Substitutions in a minibinder against an AA1-like domain-containing protein

The target is an AA1-like domain-containing protein from Pleosporineae.

Target sequence: MQFTTALFALAAATAANAASDLGAWNVTIESNSAANGYKSRTVLADFASDAYAGDDVIRTVCKYEFIPGADGAKETESCEPNTFSYEYDGTTVKVQQNIEKPNPMTVFGEAPLTQTMQPGGAGRSYKGNAIFDATRAIA

Starting binder sequence: QEVTLELNSENLSYEQIKQILKMFFKSVGGKVADKNVDVKKMSDKELDEFIEKLLKEYPDGITLTIKN

All structures and binding outcomes described here are computed predictions, not measurements.

The first step is N8F/N68F. Following these substitutions, the target is predicted to be bound far more weakly than by the starting design, which serves as the reference until a variant improves on it. Binder N8, in the first strand, makes a backbone hydrogen bond with target A139, while binder N68, in the second strand, only grazes target A18. With aromatic rings replacing both polar amides, the binder can no longer be placed reliably on the target. Either substitution could be responsible, and both are discarded.

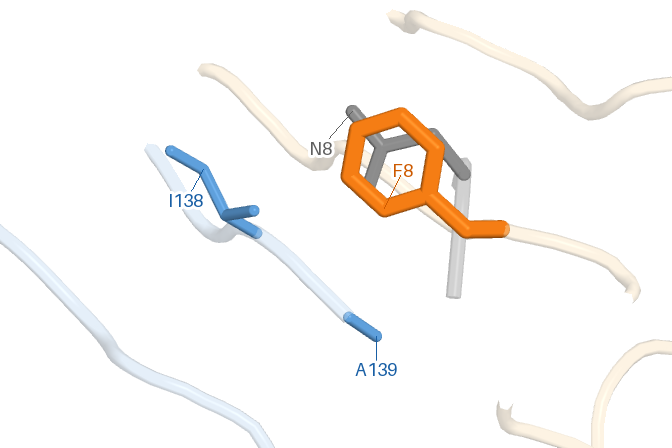
N8F laid onto the earlier design's pose, with the old side chain in gray, the new one in orange, and target I138 and A139 in blue. In every panel, a dashed line is a polar contact in that particular model; the text follows the consensus of the predictions, so the two can differ.

For I20N, the computed result is much weaker binding. Binder I20 lies in the first helix and rests against target N103, M105 and A139, whereas the variant has no dependable bound arrangement. Asparagine is similar in size but polar, which suggests that this site needs a substantial nonpolar surface. The reference keeps I20.

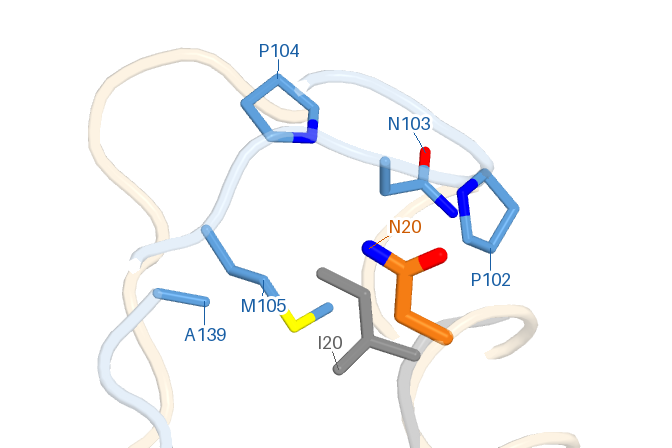
I20N laid onto the earlier design's pose, with target P102, N103, P104, M105 and A139.

The I17Q variant shows improved predicted binding. Position 17 is also in the binder's first helix, but neither isoleucine nor the more polar glutamine makes a lasting contact with the target, so the contacts do not explain the gain. This variant becomes the reference.

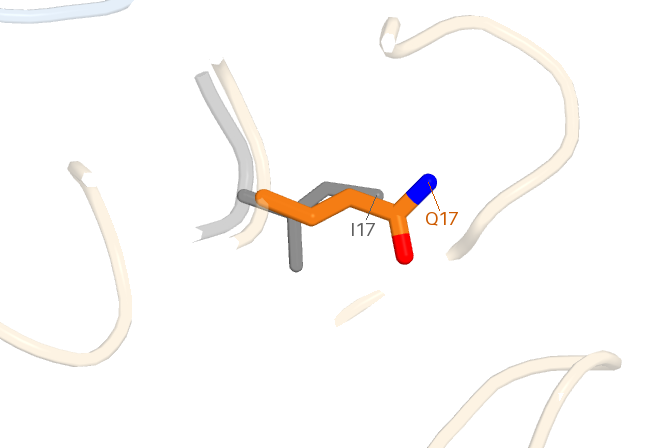
I17Q, with no target residue close enough to be drawn.

Taken together, T4Y/N8V pushes predicted binding sharply downward. In the reference, binder T4 forms backbone hydrogen bonds with target T135 and A137, and binder N8 does so with target A139, pairing the binder's first strand with a strand of the target. Tyrosine and valine have the same backbone groups available, yet the variant yields no trustworthy complex. This step cannot separate the two effects, and neither substitution is kept.

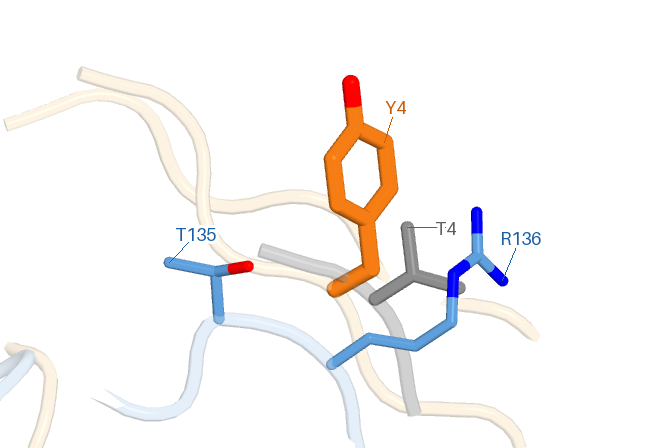
T4Y, shown with target T135 and R136.

Following E6A/L7F, the target is expected to be bound far less well than by the reference. Binder E6 continues the strand pairing through backbone bonds to target A137 and A139 and lies against target I138; binder L7 just brushes target A139. The variant's position on the target is uncertain. Alanine may offer too little surface to I138, or phenylalanine may be too bulky for its site, and the pair is dropped.

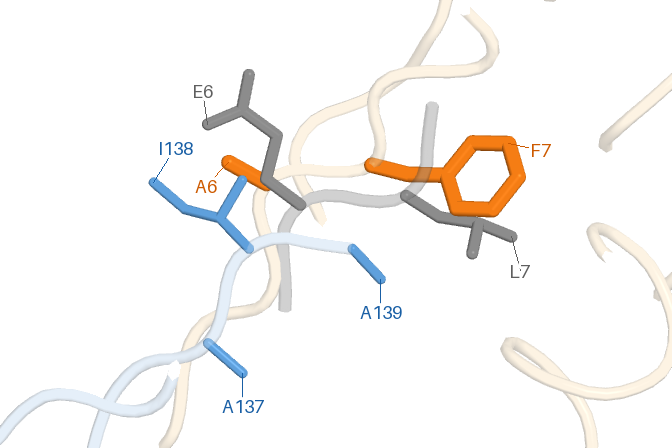
E6A/L7F, shown with target A137, I138 and A139.

The computation for I20L gives weaker binding. Leucine retains the contacts with target N103 and A139 but loses target M105. Elsewhere, binder M23 gains a contact with target P102, and binder V28 with target S20, so added contacts need not mean a better design. Because leucine and isoleucine differ only in where they branch, shape probably matters here as well as hydrophobicity. The reference is unchanged.

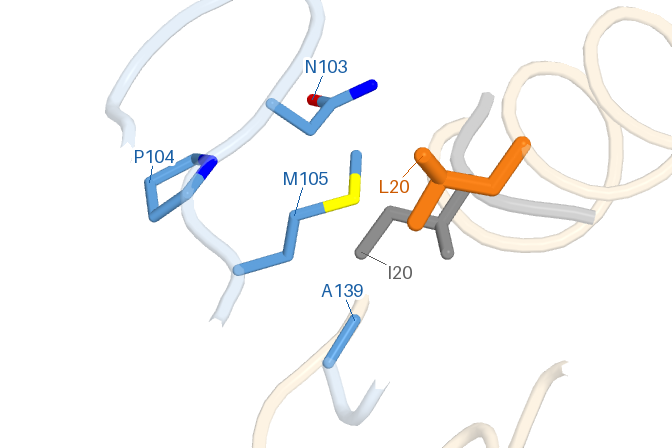
I20L among target N103, P104, M105 and A139.

The E2R/I20V variant shows essentially unchanged predicted binding. Binder position 2, in the first strand, makes only glancing contact with target T135, whichever charge it carries. Binder V20 meets target N103 and A139 and, like leucine, misses target M105. Losing M105 is therefore unlikely to be the whole explanation for the previous step. Valine may substitute adequately because it shares isoleucine's branching at the beta carbon, although E2R could mask a difference. Neither substitution is adopted at this step.

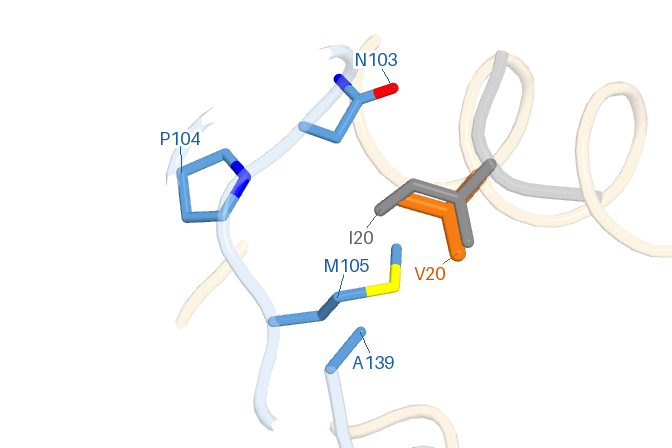
I20V among target N103, P104, M105 and A139.

In combination, V3I/I20M drives modelled binding steeply downward. Binder V3, in the first strand, nestles against target L22 and T135, while binder I20 covers target N103, M105 and A139. Both replacements remain hydrophobic, one larger and the other more flexible, but no reliable bound structure emerges. The loss cannot be assigned to either alone, and the reference stands.

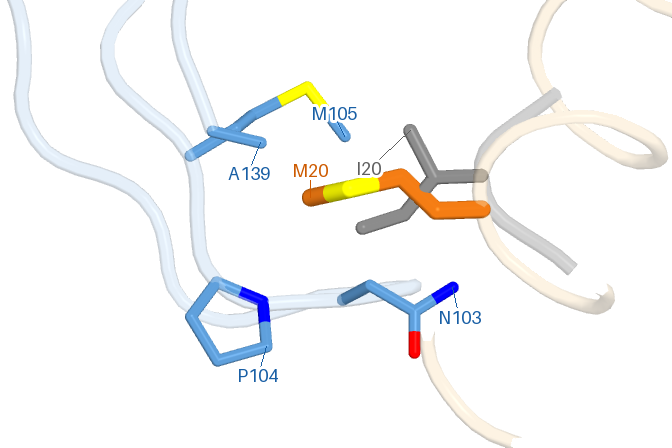
I20M among target N103, P104, M105 and A139.

Following L5R, the target is predicted to be held much more weakly than by the reference. Binder L5 sits in the middle of the first strand, against the methyl group of target A137. The arginine variant cannot be positioned with any certainty. A plausible inference is that a long, charged side chain is costly to bury in this nonpolar contact. L5 is retained.

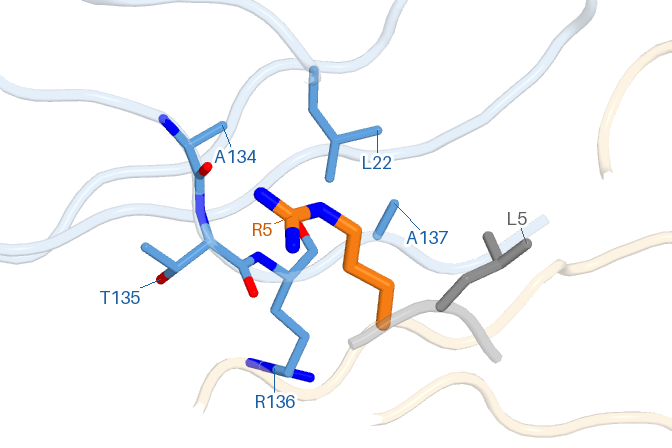
L5R laid onto the earlier design's pose, with target L22, A134, T135, R136 and A137.

For E2R/I20Y, the computed result is much tighter binding. Binder R2 only skims target T135, as the glutamate does. Binder Y20 keeps the contacts with target N103 and A139, exchanges target M105 for P104, and forms a hydrogen bond to the P104 backbone. Binder M23 also reaches target P102. Tyrosine seems suited to this target loop because its ring supplies a broad packing surface while its hydroxyl can bond to an exposed backbone group. The contacts point toward Y20, but this step does not isolate it. Both substitutions enter the reference.

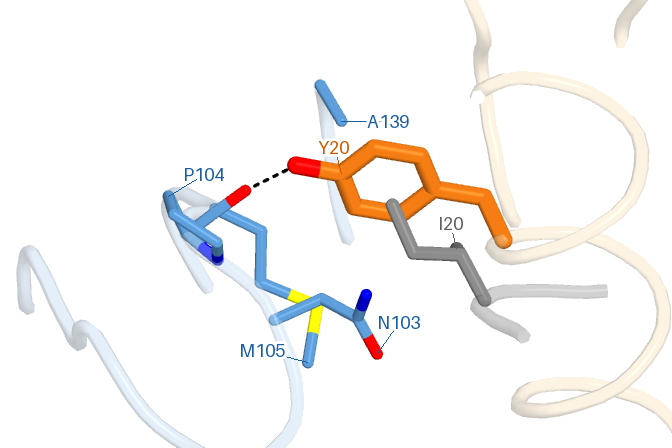
I20Y among target N103, P104, M105 and A139.

The Y20L variant shows greatly reduced predicted binding. Leucine touches only target N103, giving up the packing against target P104 and A139 along with the hydrogen bond, and binder V28 loses contact with target L22. Since binder R2 is present in both designs, this comparison does isolate position 20: the arginine cannot sustain the gain when leucine replaces tyrosine. It leaves open how much comes from the ring and how much from the hydroxyl. Y20 stays.

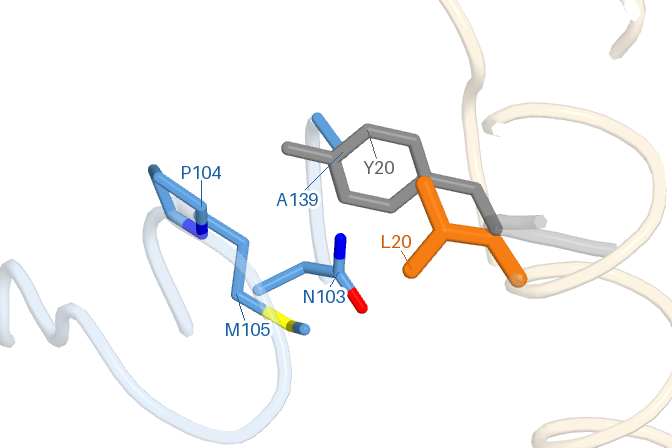
Y20L among target N103, P104, M105 and A139.

On its own, T4Y pushes predicted binding far downward. Binder Y4 preserves the backbone hydrogen bonds with target T135 and A137 and adds packing against target R136, so the contacts do not account for the loss. One possibility is that compact, beta-branched threonine fits the paired strands better than a large ring. That would also agree with the earlier T4Y/N8V result, without showing N8V to be harmless. The reference keeps T4.

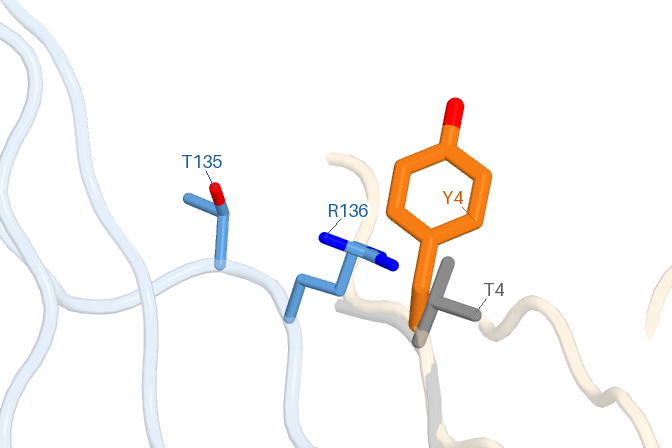
T4Y beside target T135 and R136.

Following E6V, the target is expected to be bound about as well as by the reference. In this comparison, binder E6 forms a salt bridge with target R136. Valine gives that up but keeps the backbone bonds to target A137 and A139 and the contact with target I138, while binder N8 gains a hydrogen bond to the A139 backbone. The salt bridge, which does not appear consistently in the models, thus seems dispensable, perhaps because valine suits a strand and still covers I138. With no clear gain, E6 remains.

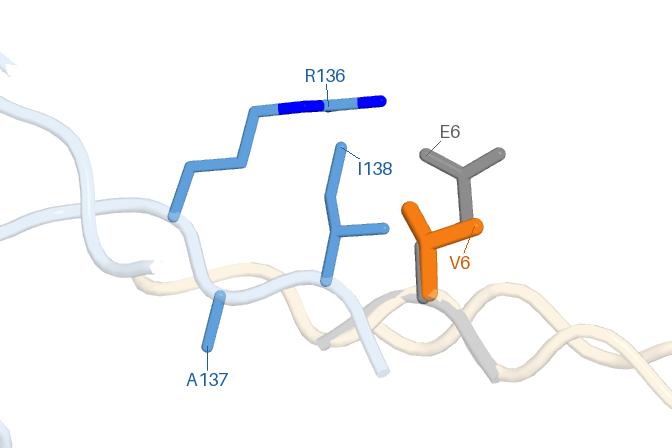
E6V beside target R136, A137 and I138.

The computation for S27L gives tighter binding. Binder S27, in the first helix, lies at the very limit of contact with target S20 and D21. Leucine instead settles against target P102, and binder M23 gains a contact with target N103. The larger nonpolar side chain probably complements the proline ring, extending the helix's hold on the loop already engaged by binder Y20. S27L is carried into the reference.

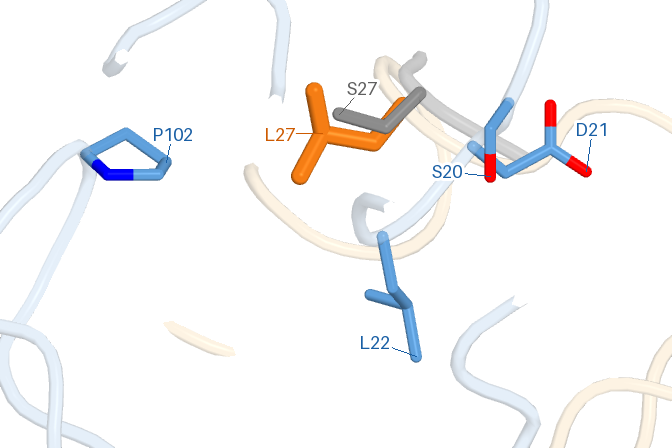
S27L, shown with target S20, D21, L22 and P102.

The L7M variant shows reduced predicted binding. Both side chains make only marginal contact with target A139, and the differences appear nearby: binder N8 loses its backbone hydrogen bond with A139, and binder L12, in the following loop, no longer rests against it. Leucine may help shape the end of the binder's first strand in a way that flexible methionine does not. Such a role would also fit the E6A/L7F result. L7 is retained.

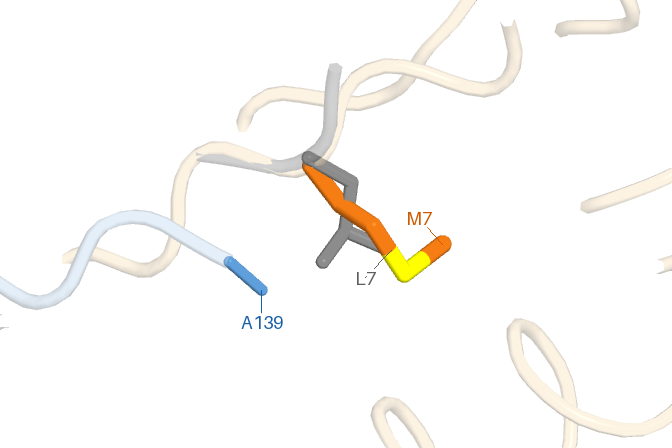
L7M beside target A139.

In the prediction, E6F sends binding sharply downward. Phenylalanine maintains the backbone bonds to target A137 and A139 and the packing against target I138. Binder L7 now meets A139 more fully, while binder L12 loses it. These modest shifts do not readily explain so large a drop. Since valine is tolerated here, the bulk of the ring is a likelier cause than the missing charge. The substitution is rejected.

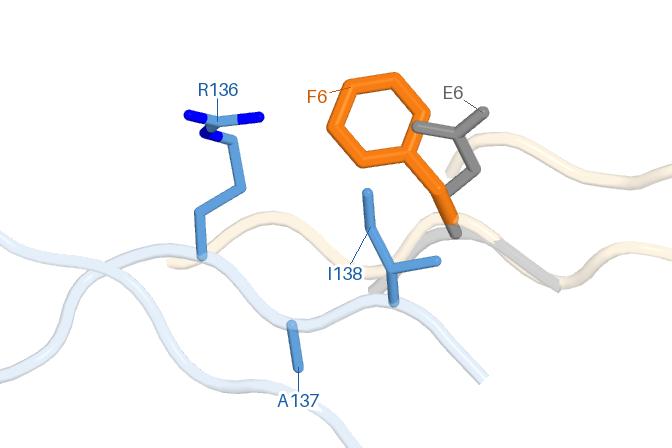
E6F beside target R136, A137 and I138.

Following V3L, the target is predicted to be bound less well than by the reference. Binder L3 keeps valine's contacts with target L22 and T135 and also reaches target D21, so no lost contact explains the result. The site may favor a smaller side chain, an inference compatible with V3I/I20M, although that pair does not test position 3 alone. V3 stays.

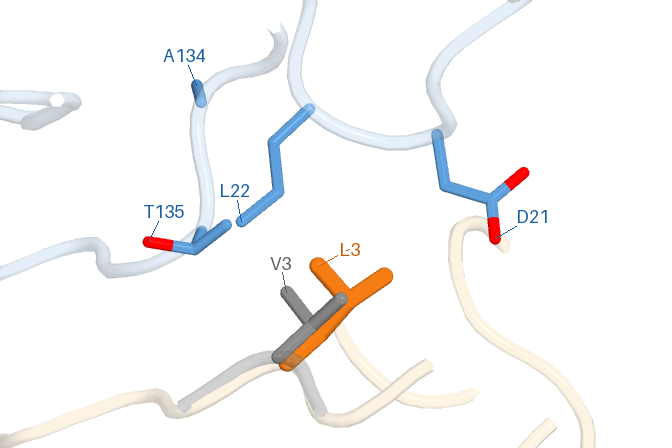
V3L, shown with target D21, L22, A134 and T135.

The best design overall is the reference carrying E2R/I17Q/I20Y/S27L. Its interface is modelled with confidence, and it is predicted to bind far better than the starting design.

Final binder sequence: QRVTLELNSENLSYEQQKQYLKMFFKLVGGKVADKNVDVKKMSDKELDEFIEKLLKEYPDGITLTIKN

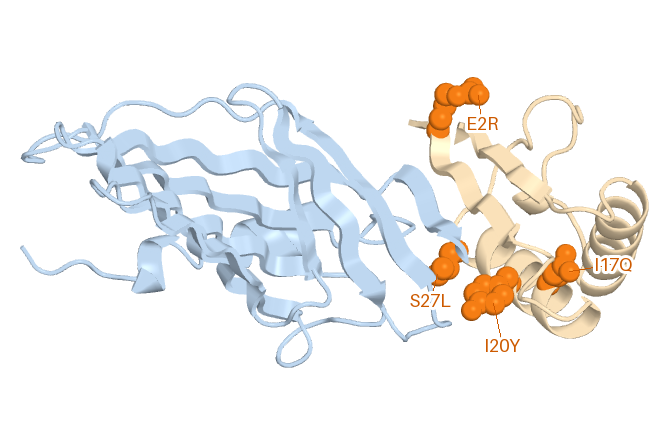
The whole final complex, with the target in pale blue, the binder in pale orange, and the side chains changed by E2R/I17Q/I20Y/S27L as orange spheres.

The predictions favor a binder that pairs a strand with target residues T135 to A139, through backbone hydrogen bonds from binder positions 4, 6 and 8. The side chains along this strand still matter. The preferred ones are a compact valine at 3 against target L22 and T135, threonine at 4, a nonpolar leucine at 5 against target A137, and glutamate or valine at 6 against target I138. Leucine at 7 appears to support the contacts of binder N8 and L12 with target A139.

The predictions also favor a helix that covers target P102 to M105. Tyrosine does best among the residues tried at binder position 20, combining packing with a hydrogen bond to the target P104 backbone. Nonpolar side chains complete this patch, with binder M23 against target P102, N103 and M105, and binder L27 against target P102. At its edge, binder V28 meets target D21 and L22, and binder N68 forms a hydrogen bond with D21. Glutamine is preferred to isoleucine at binder position 17 despite having no steady contact.

The changes to avoid in the binder, according to these predictions, are aromatic rings at 4 and 6, arginine at 5, leucine at 3, methionine at 7, and asparagine or leucine at 20. Added bulk or hydrophobicity appears to help only where its shape suits the target, as it does along the loop containing P102 and P104.